# A nanobody against a ureidoglycine aminohydrolase cupin domain

The nanobody in this study covered a surface formed mostly by β-strands of an (S)-ureidoglycine aminohydrolase cupin domain-containing protein, where several aromatic side chains lay beside charged ones. All structures were models, and every effect on binding was calculated rather than measured.

Target sequence: MVKFDKKKPTQEELTKLGVKEWGTWTKEVSEFPWEYDSKETFYVLEGEAEIASEGETISFGPGDLVTCYSGLKCTWNVKKPIKKHYRFGD

Starting nanobody: DVQLVESGGGSVQAGGSLRLSCAASGKTDSIAIMGWFRQAPGKEREGVAAGLRHSDKTYYADSVKGRFTVSLDNAENTVYLQMNSLKPEDTALYYCAAAEINTFGRLKPEKYDYWGQGTQVTVSS

Predicted starting complex, target first:
């Protein structure tokens, strides 16, 4: 079962989703566990990070729209200080 | 850095209500979750309630479910705790806390990075 995915959205998609209205989160270079009990969708503004779970890894940076689904247990590895817009829920 | 300031504590008789507030300032973009903890004399600090920023997701200790409600005003970087049906055993120093990472142990004090000075809640019989 897919636990996360990413894509490069168009400007039209970003506007339709209302990404500019979402919250903002920042994190310095670090590694930490994360567990999702609800879906997160986030759009990366700055930085680089990866998420690893059960032998699968995705890497993301500016311009990526990433979805992490409920039930995901993972490790975040922030490679360059990250800034993202985010929201939780469907 | 992040600074947290609590307010709203006081004395009330059993069955009464109080509303606590906690405002965050500083690097508030680093905060993913805000919560409330309490410590009664001679006891360990324990988790009461927490709210995930920019989400409807909330977490409660069993002892307060149905009586306490946590809520967030994300624009004002403020977390609230509405405490209803208060009991003498709710008497404690209540702390606001914030964390950069939302993970397991959302009501575990060791998972929180920033703390307020506390506001006293006293519930008399």
């Amino acid at each position: 079962m897919v636990k996360f995915d990413k894509k490069k959205p168009t400007q039209e998609e970003l506007t339709k989703l209302g990404v500019k209205e979402w919250g903002t989160w920042t994190k310095e270079v670090s590694e930490f566990p994360w567990e999702y009990d609800s879906k997160e969708t986030f759009y990366v503004l700055e930085g680089e990070a990866e998420i690893a779970s059960e032998g699968e890894t995705i890497s993301f940076g500016p311009g990526d729209l990433v979805t992490c689904y409920s039930g995901l247990k993972c490790t975040w590895n922030v490679k360059k200080p990250i800034k993202k817009h985010y929201r939780f829920g469907d | 850095d992040v600074q947290l300031v609590e307010s709203g504590g006081g004395s009330v008789q059993a069955g009464g209500s109080l509303r606590l507030s906690c405002a965050a300032s500083g690097k508030t973009d680093s905060i993913a979750i805000m919560g409330w903890f309490r410590q009664a004399p001679g006891k360990e600090r324990e988790g009461v309630a927490a709210g995930l920023r920019h989400s409807d997701k909330t977490y409660y200790a069993d002892s307060v479910k149905g009586r306490f409600t946590v809520s967030l005003d994300n624009a004002e970087n403020t977390v609230y705790l509405q405490m209803n049906s208060l009991k003498p055993e709710d008497t404690a120093l209540y702390y606001c806390a914030a964390a950069e990472i939302n993970t397991f142990g959302r009501l575990k004090p060791e998972k929180y990075d920033y703390w307020g000075q506390g506001t006293q809640v006293t519930v008399s019989s």

Residues are numbered sequentially along each chain, not by an antibody scheme. The covered surface comprised target strand residues Gly23 to Lys27, Phe32 to Glu35, Tyr86 and Phe88, with loop residues Glu28, Asp37 and Ser38. Each mutant of the nanobody was compared with the template, the best design so far, initially the starting sequence.

## 1. Ile101→Leu

Ile101, in CDR3, rested against target Lys27, Phe32 and Trp34. Leucine brought a large predicted loss, and the mutant could not be placed reliably on the target. Since the two residues are isomers, the fit probably depended on isoleucine's β-branched shape.

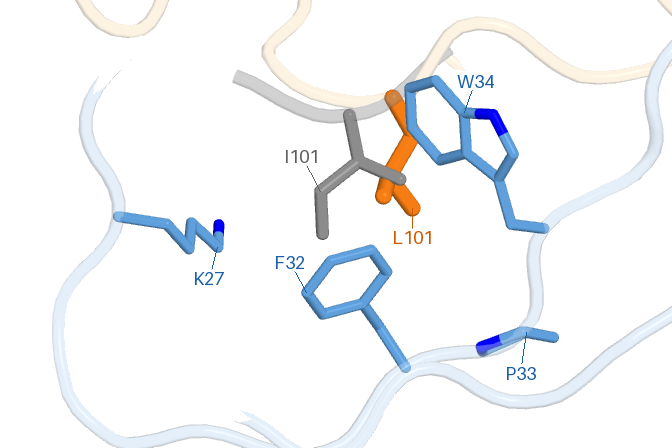
Ile101→Leu beside target Lys27, Phe32, Pro33 and Trp34, with the old side chain gray, the new one orange and target residues blue. Here and below, any dashes link polar atoms that lie close in one sampled model; the text follows the consensus of the predictions, so the two can differ.

## 2. Asn102→Tyr

Asn102 of CDR3 lay against target Trp34. With tyrosine, the modelled interaction was essentially unchanged. The new residue contacted target Trp34 and Phe88 and made hydrogen bonds to Asp37 and, through backbone, Trp34. Binder Arg53 gained a backbone hydrogen bond to target Tyr86, but binder Asp29 and Ser55 lost packing, perhaps cancelling the gains. The template was kept.

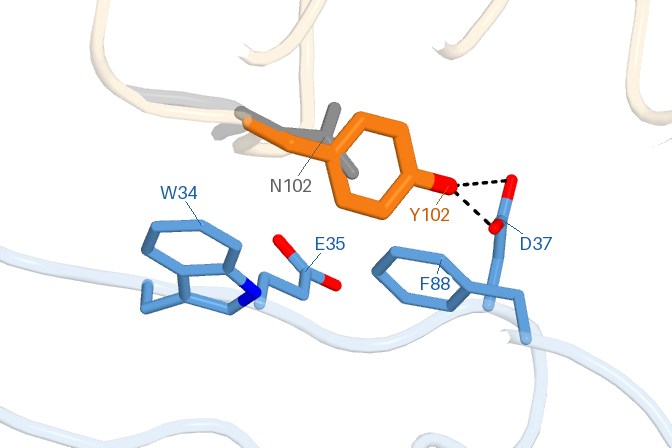
Asn102→Tyr with target Trp34, Glu35, Asp37 and Phe88.

## 3. Arg106→Lys

Arg106, in CDR3, formed a salt bridge with target Asp37 and a hydrogen bond to the Glu35 backbone. Lysine was expected to hurt, and gave no dependable binding geometry. It kept the charge, but its single amino group probably could not serve both partners as the broad guanidinium did.

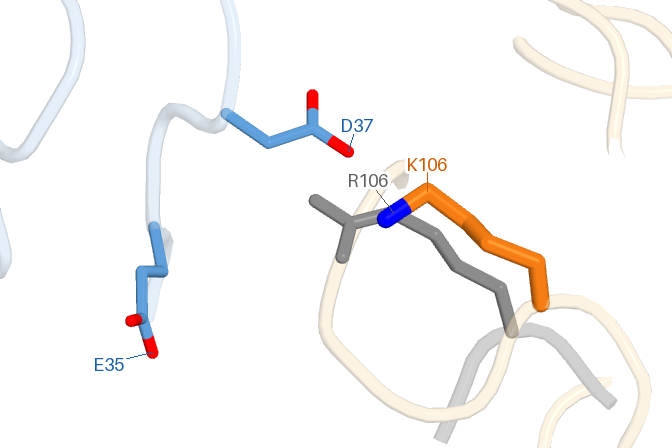
Arg106→Lys near target Glu35 and Asp37.

## 4. Ser55→Tyr

Ser55 of CDR2 touched target Phe88. The modelled interaction became much weaker with tyrosine, leaving the complex uncertain. A ring might have stacked on Phe88, but there was probably too little room.

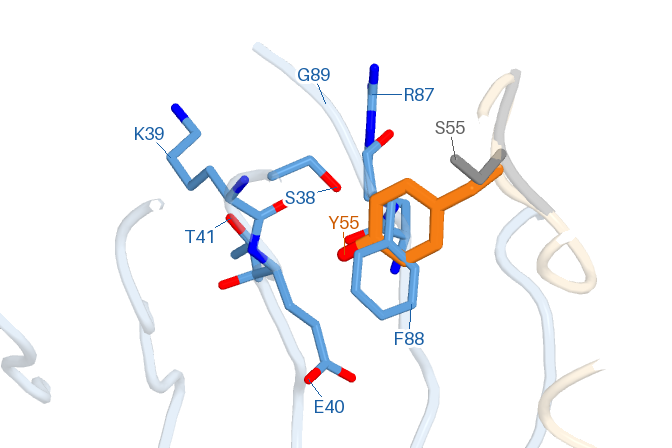
Ser55→Tyr laid onto the template's pose, among target Ser38 to Thr41 and Arg87 to Gly89.

## 5. Ser55→Val

Valine was a more modest replacement for the serine beside target Phe88. It too caused a large predicted loss, with no trustworthy placement. Both substitutions suggested that this position needed a very small side chain, perhaps also a polar one.

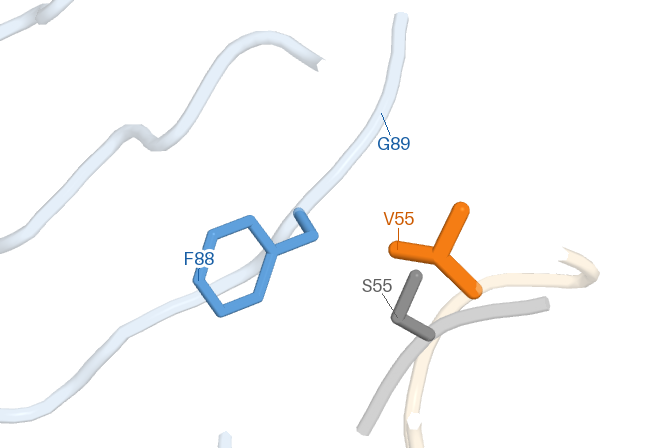
Ser55→Val beside target Phe88 and Gly89.

## 6. Phe104→Tyr

Phe104, in CDR3, leaned on target Glu35. Adding a hydroxyl was expected to hurt badly, and the mutant had no well-defined position on the target. The original contact did not explain such sensitivity.

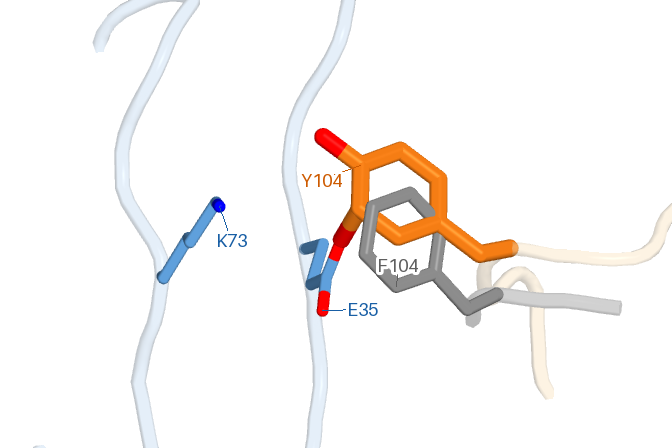
Phe104→Tyr with target Glu35 and Lys73.

## 7. His54→Asn

His54 of CDR2 contacted target Gly23 and Tyr86. Asparagine strengthened the modelled interaction, and this mutant became the template. Asn54 packed against Tyr86, hydrogen-bonded to it, and paired backbone to backbone with target Phe88. Binder Asp29 added contacts with target Thr26, while binder Ile101 lost touch with target Lys27. The compact amide probably allowed a closer fit than the imidazole.

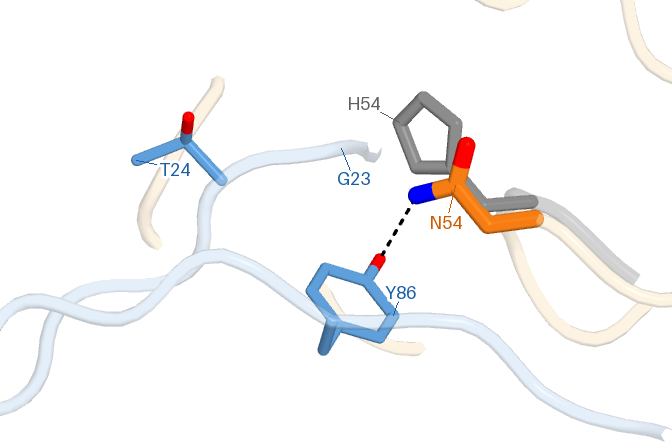
His54→Asn near target Gly23, Thr24 and Tyr86.

## 8. Thr103→Ile

Thr103, in CDR3, sat against target Pro33. The result with isoleucine was a predicted loss. Ile103 still touched Pro33, and binder Lys57 gained a hydrogen bond to the target Asp37 backbone. However, binder Ile101 left Pro33 and Asn102 lost its backbone pairing with target Glu35, suggesting that the extra bulk shifted the loop.

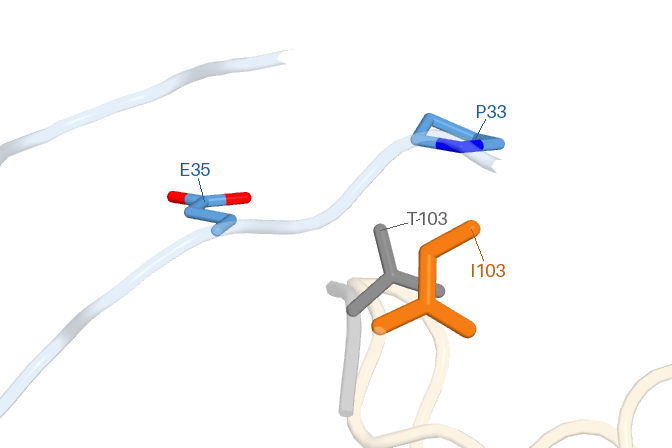
Thr103→Ile beside target Pro33 and Glu35.

## 9. Asp29→Ser

Asp29 of CDR1 held target Thr26 through packing and hydrogen bonds involving both backbone and side chain. Serine weakened the modelled interaction. Most contacts survived, but one backbone hydrogen bond disappeared, perhaps because a short hydroxyl could not match the carboxylate's two acceptors.

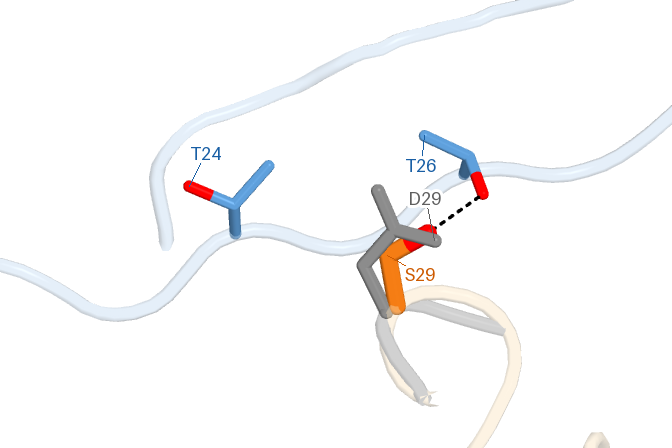
Asp29→Ser with target Thr24 and Thr26.

## 10. Ile31→Arg

Ile31, in CDR1, only grazed target Trp25 and Tyr86. A large predicted loss followed the change to arginine, and no reliable complex emerged. So little contact could hardly account for this; the isoleucine may instead have supported its own loop.

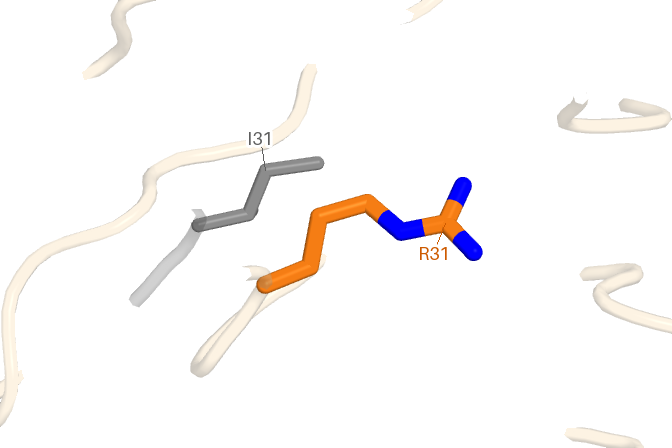
Ile31→Arg, with no target residue close enough to be drawn.

## 11. Leu52→Tyr

Leu52 of CDR2 made a nonpolar contact with target Phe88. Tyrosine left the modelled interaction far weaker and the binding geometry unresolved. Its longer, rigid side chain probably did not fit the space that leucine filled.

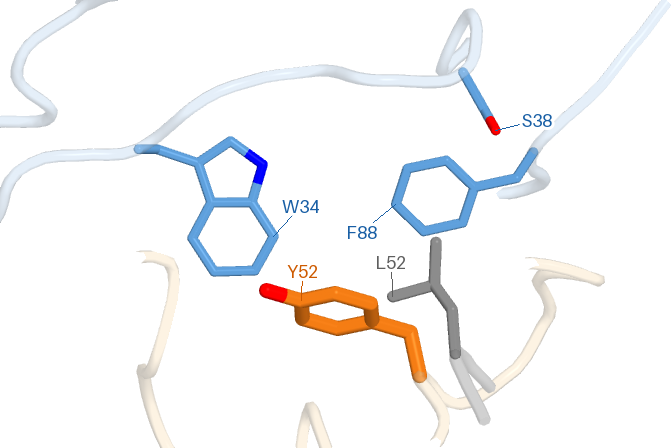
Leu52→Tyr among target Trp34, Ser38 and Phe88.

## 12. Tyr59→Phe

Tyr59, in CDR2, lay against target Asp37 and hydrogen-bonded to it. Removing its hydroxyl produced a large predicted loss, with no credible placement. The likely cause was that phenylalanine had no donor to offer the carboxylate.

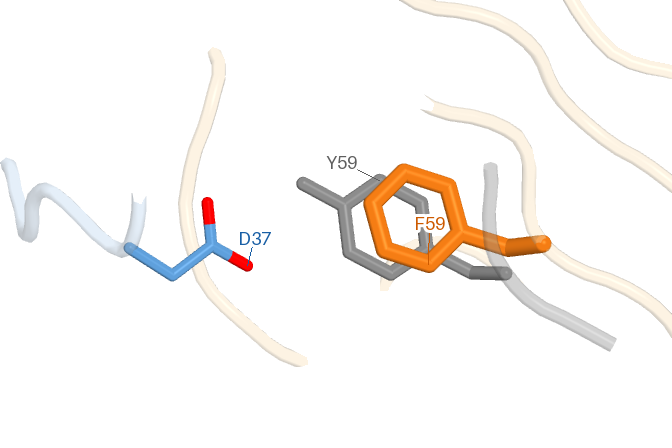
Tyr59→Phe beside target Asp37.

## 13. Asn54→Arg

Asn54 engaged target Tyr86 and the Phe88 backbone. Arginine was expected to hurt severely, and the complex could not be modelled with confidence. Together with the earlier histidine, this suggested a site best suited to a short, neutral polar group.

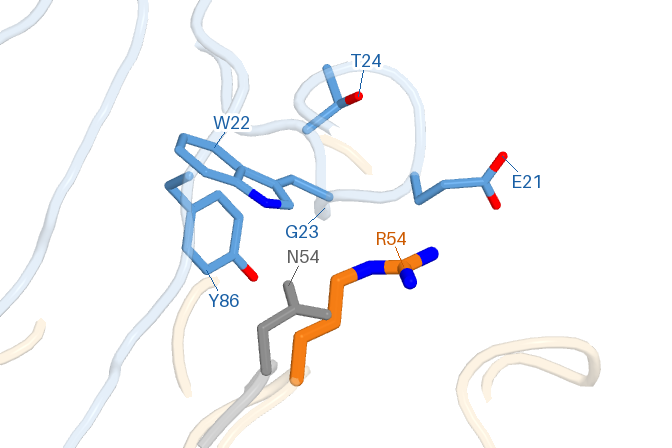
Asn54→Arg near target Glu21 to Thr24 and Tyr86.

## 14. Ser30→Gly

Ser30 of CDR1 made a backbone hydrogen bond with target Trp25. With glycine, the modelled interaction weakened sharply. That bond persisted, but binder Asp29 lost one to target Thr26, and binder Ile101 and Thr103 both left target Pro33. Glycine's flexibility may have loosened CDR1 and altered how the whole nanobody sat.

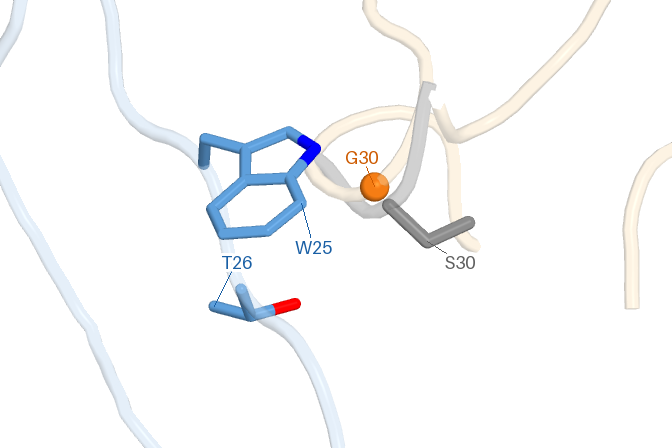
Ser30→Gly with target Trp25 and Thr26.

## 15. Leu52→Asp

Aspartate replaced the leucine that rested on target Phe88. The predicted loss was large, and the mutant's placement was unreliable. A carboxylate is costly to bury against an aromatic ring; with the tyrosine result, this pointed to a need for a medium-sized nonpolar residue.

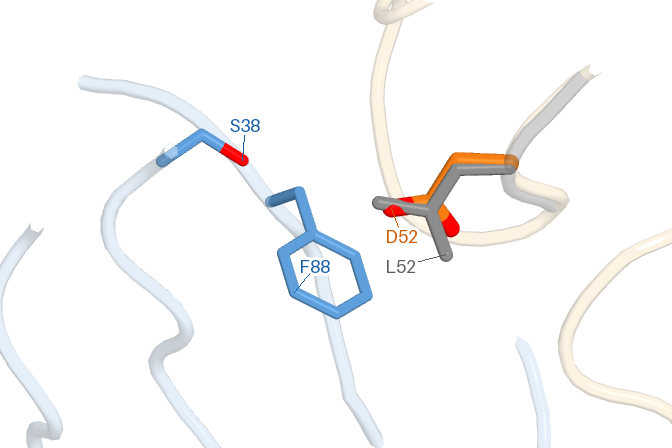
Leu52→Asp laid onto the template's pose, near target Ser38 and Phe88.

## 16. Tyr59→His

Histidine replaced the tyrosine that hydrogen-bonded to target Asp37. It was expected to hurt. His59 scarcely reached Asp37, binder Arg106 lost its bond to the target Glu35 backbone, and binder Ile101 and Thr103 lost contact with target Pro33. As with phenylalanine, the likely problem was the absence of a donor at tyrosine's reach.

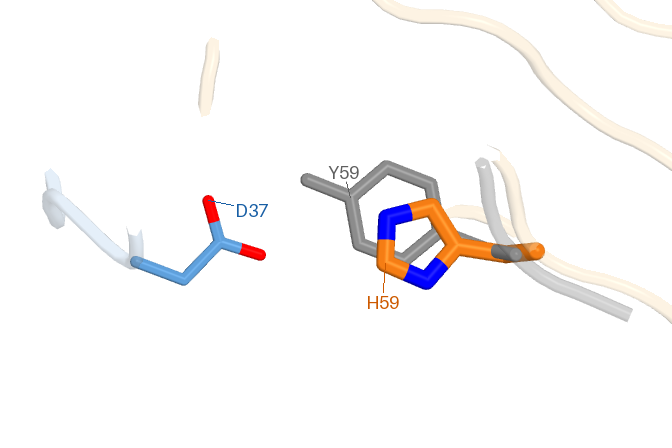
Tyr59→His beside target Asp37.

## 17. Ala99→Met

Ala99, in CDR3, had no persistent contact with the target. Methionine gave a predicted gain and joined Asn54 in the template. It made no steady contact either, but binder Lys57 and Asn102 gained hydrogen bonds to the backbone of target Asp37 and Glu35, respectively, while binder Asp29 and Ser30 each lost one. The effect was presumably indirect, perhaps through packing within the nanobody.

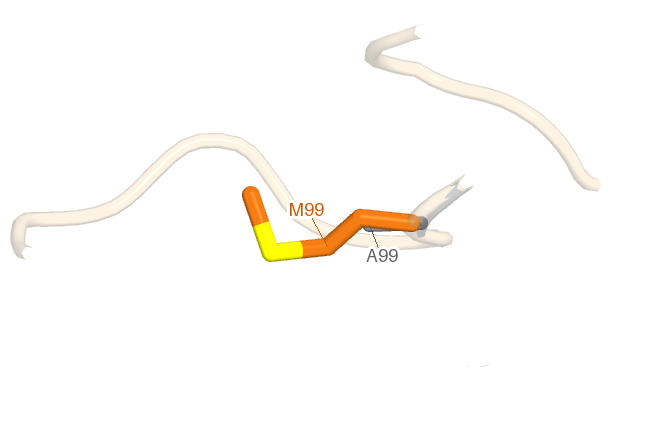
Ala99→Met, with no target residue near enough to be shown.

## 18. Asn102→Arg

Asn102 now touched target Trp34 and made two hydrogen bonds to the Glu35 backbone. Arginine made the modelled interaction much weaker, and no convincing complex was obtained. Because tyrosine had been tolerated in an earlier template, a positive charge in these aromatic surroundings was a likelier cause than size alone.

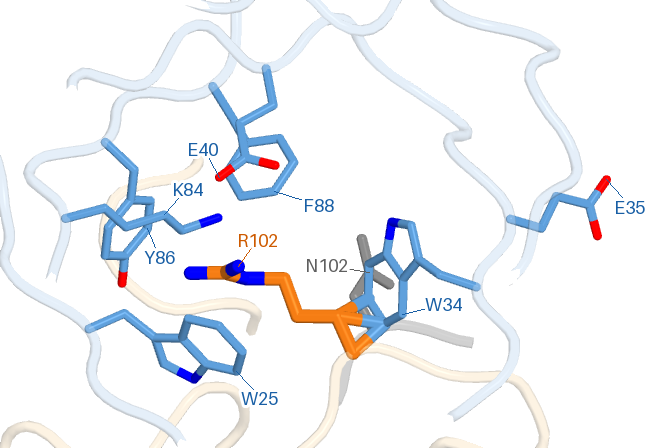
Asn102→Arg among target Trp25, Trp34, Glu35, Glu40, Lys84, Tyr86 and Phe88.

## 19. Ala32→Ile

Ala32 of CDR1 lightly brushed target Trp25 and Trp34. The modelled interaction grew stronger with isoleucine, and the mutation was retained. Ile32 packed against target Trp25, Trp34, Tyr86 and Phe88, probably filling a hydrophobic hollow that alanine had left largely empty.

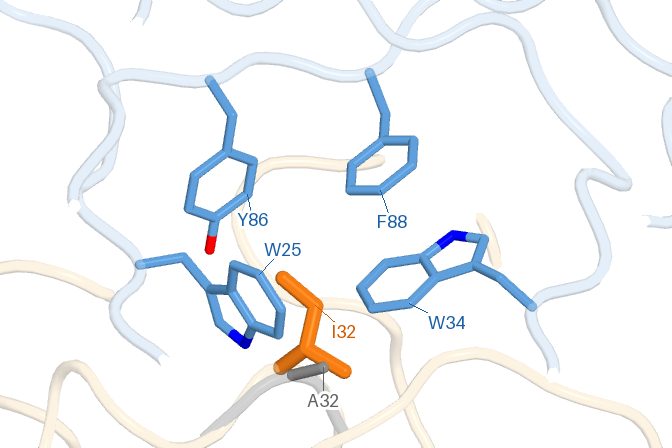
Ala32→Ile among target Trp25, Trp34, Tyr86 and Phe88.

## What the target asked of a binder

The best design combined Ala32→Ile, His54→Asn and Ala99→Met. Its interface was modelled with confidence, and its predicted interaction was far stronger than at the start.

Final nanobody: DVQLVESGGGSVQAGGSLRLSCAASGKTDSIIIMGWFRQAPGKEREGVAAGLRNSDKTYYADSVKGRFTVSLDNAENTVYLQMNSLKPEDTALYYCAAMEINTFGRLKPEKYDYWGQGTQVTVSS

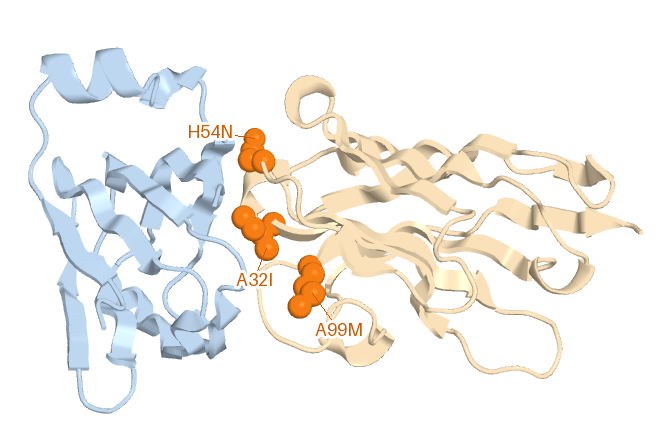
The final complex, with the target pale blue, the nanobody pale orange and the side chains that differ from the start as orange spheres.

On the target's aromatic patch, the predictions favored closely fitted aliphatic side chains: binder Ile32 among the four rings, Leu52 on Phe88, and Ile101 against Phe32, Pro33 and Trp34. Beside these, they preferred compact polar residues, with binder Asn54 at target Tyr86 and Ser55 at Phe88.

Around the patch, they favored specific hydrogen-bonding groups: binder Tyr59 and Arg106 at target Asp37, Asp29 at Thr26, and Asn102 along the Glu35 backbone. Binder Lys27 and Glu100 formed salt bridges with target Glu28 and Lys27, respectively, but were never varied. Methionine was preferred to alanine at binder position 99, despite making no steady contact.

The predictions argued against extra bulk at binder positions 52, 55 and 103, new charges at 31, 52, 54 and 102, and glycine at 30. Even conservative exchanges at 59, 101, 104 and 106 were expected to hurt, so shape and reach appeared to matter as much as chemical class.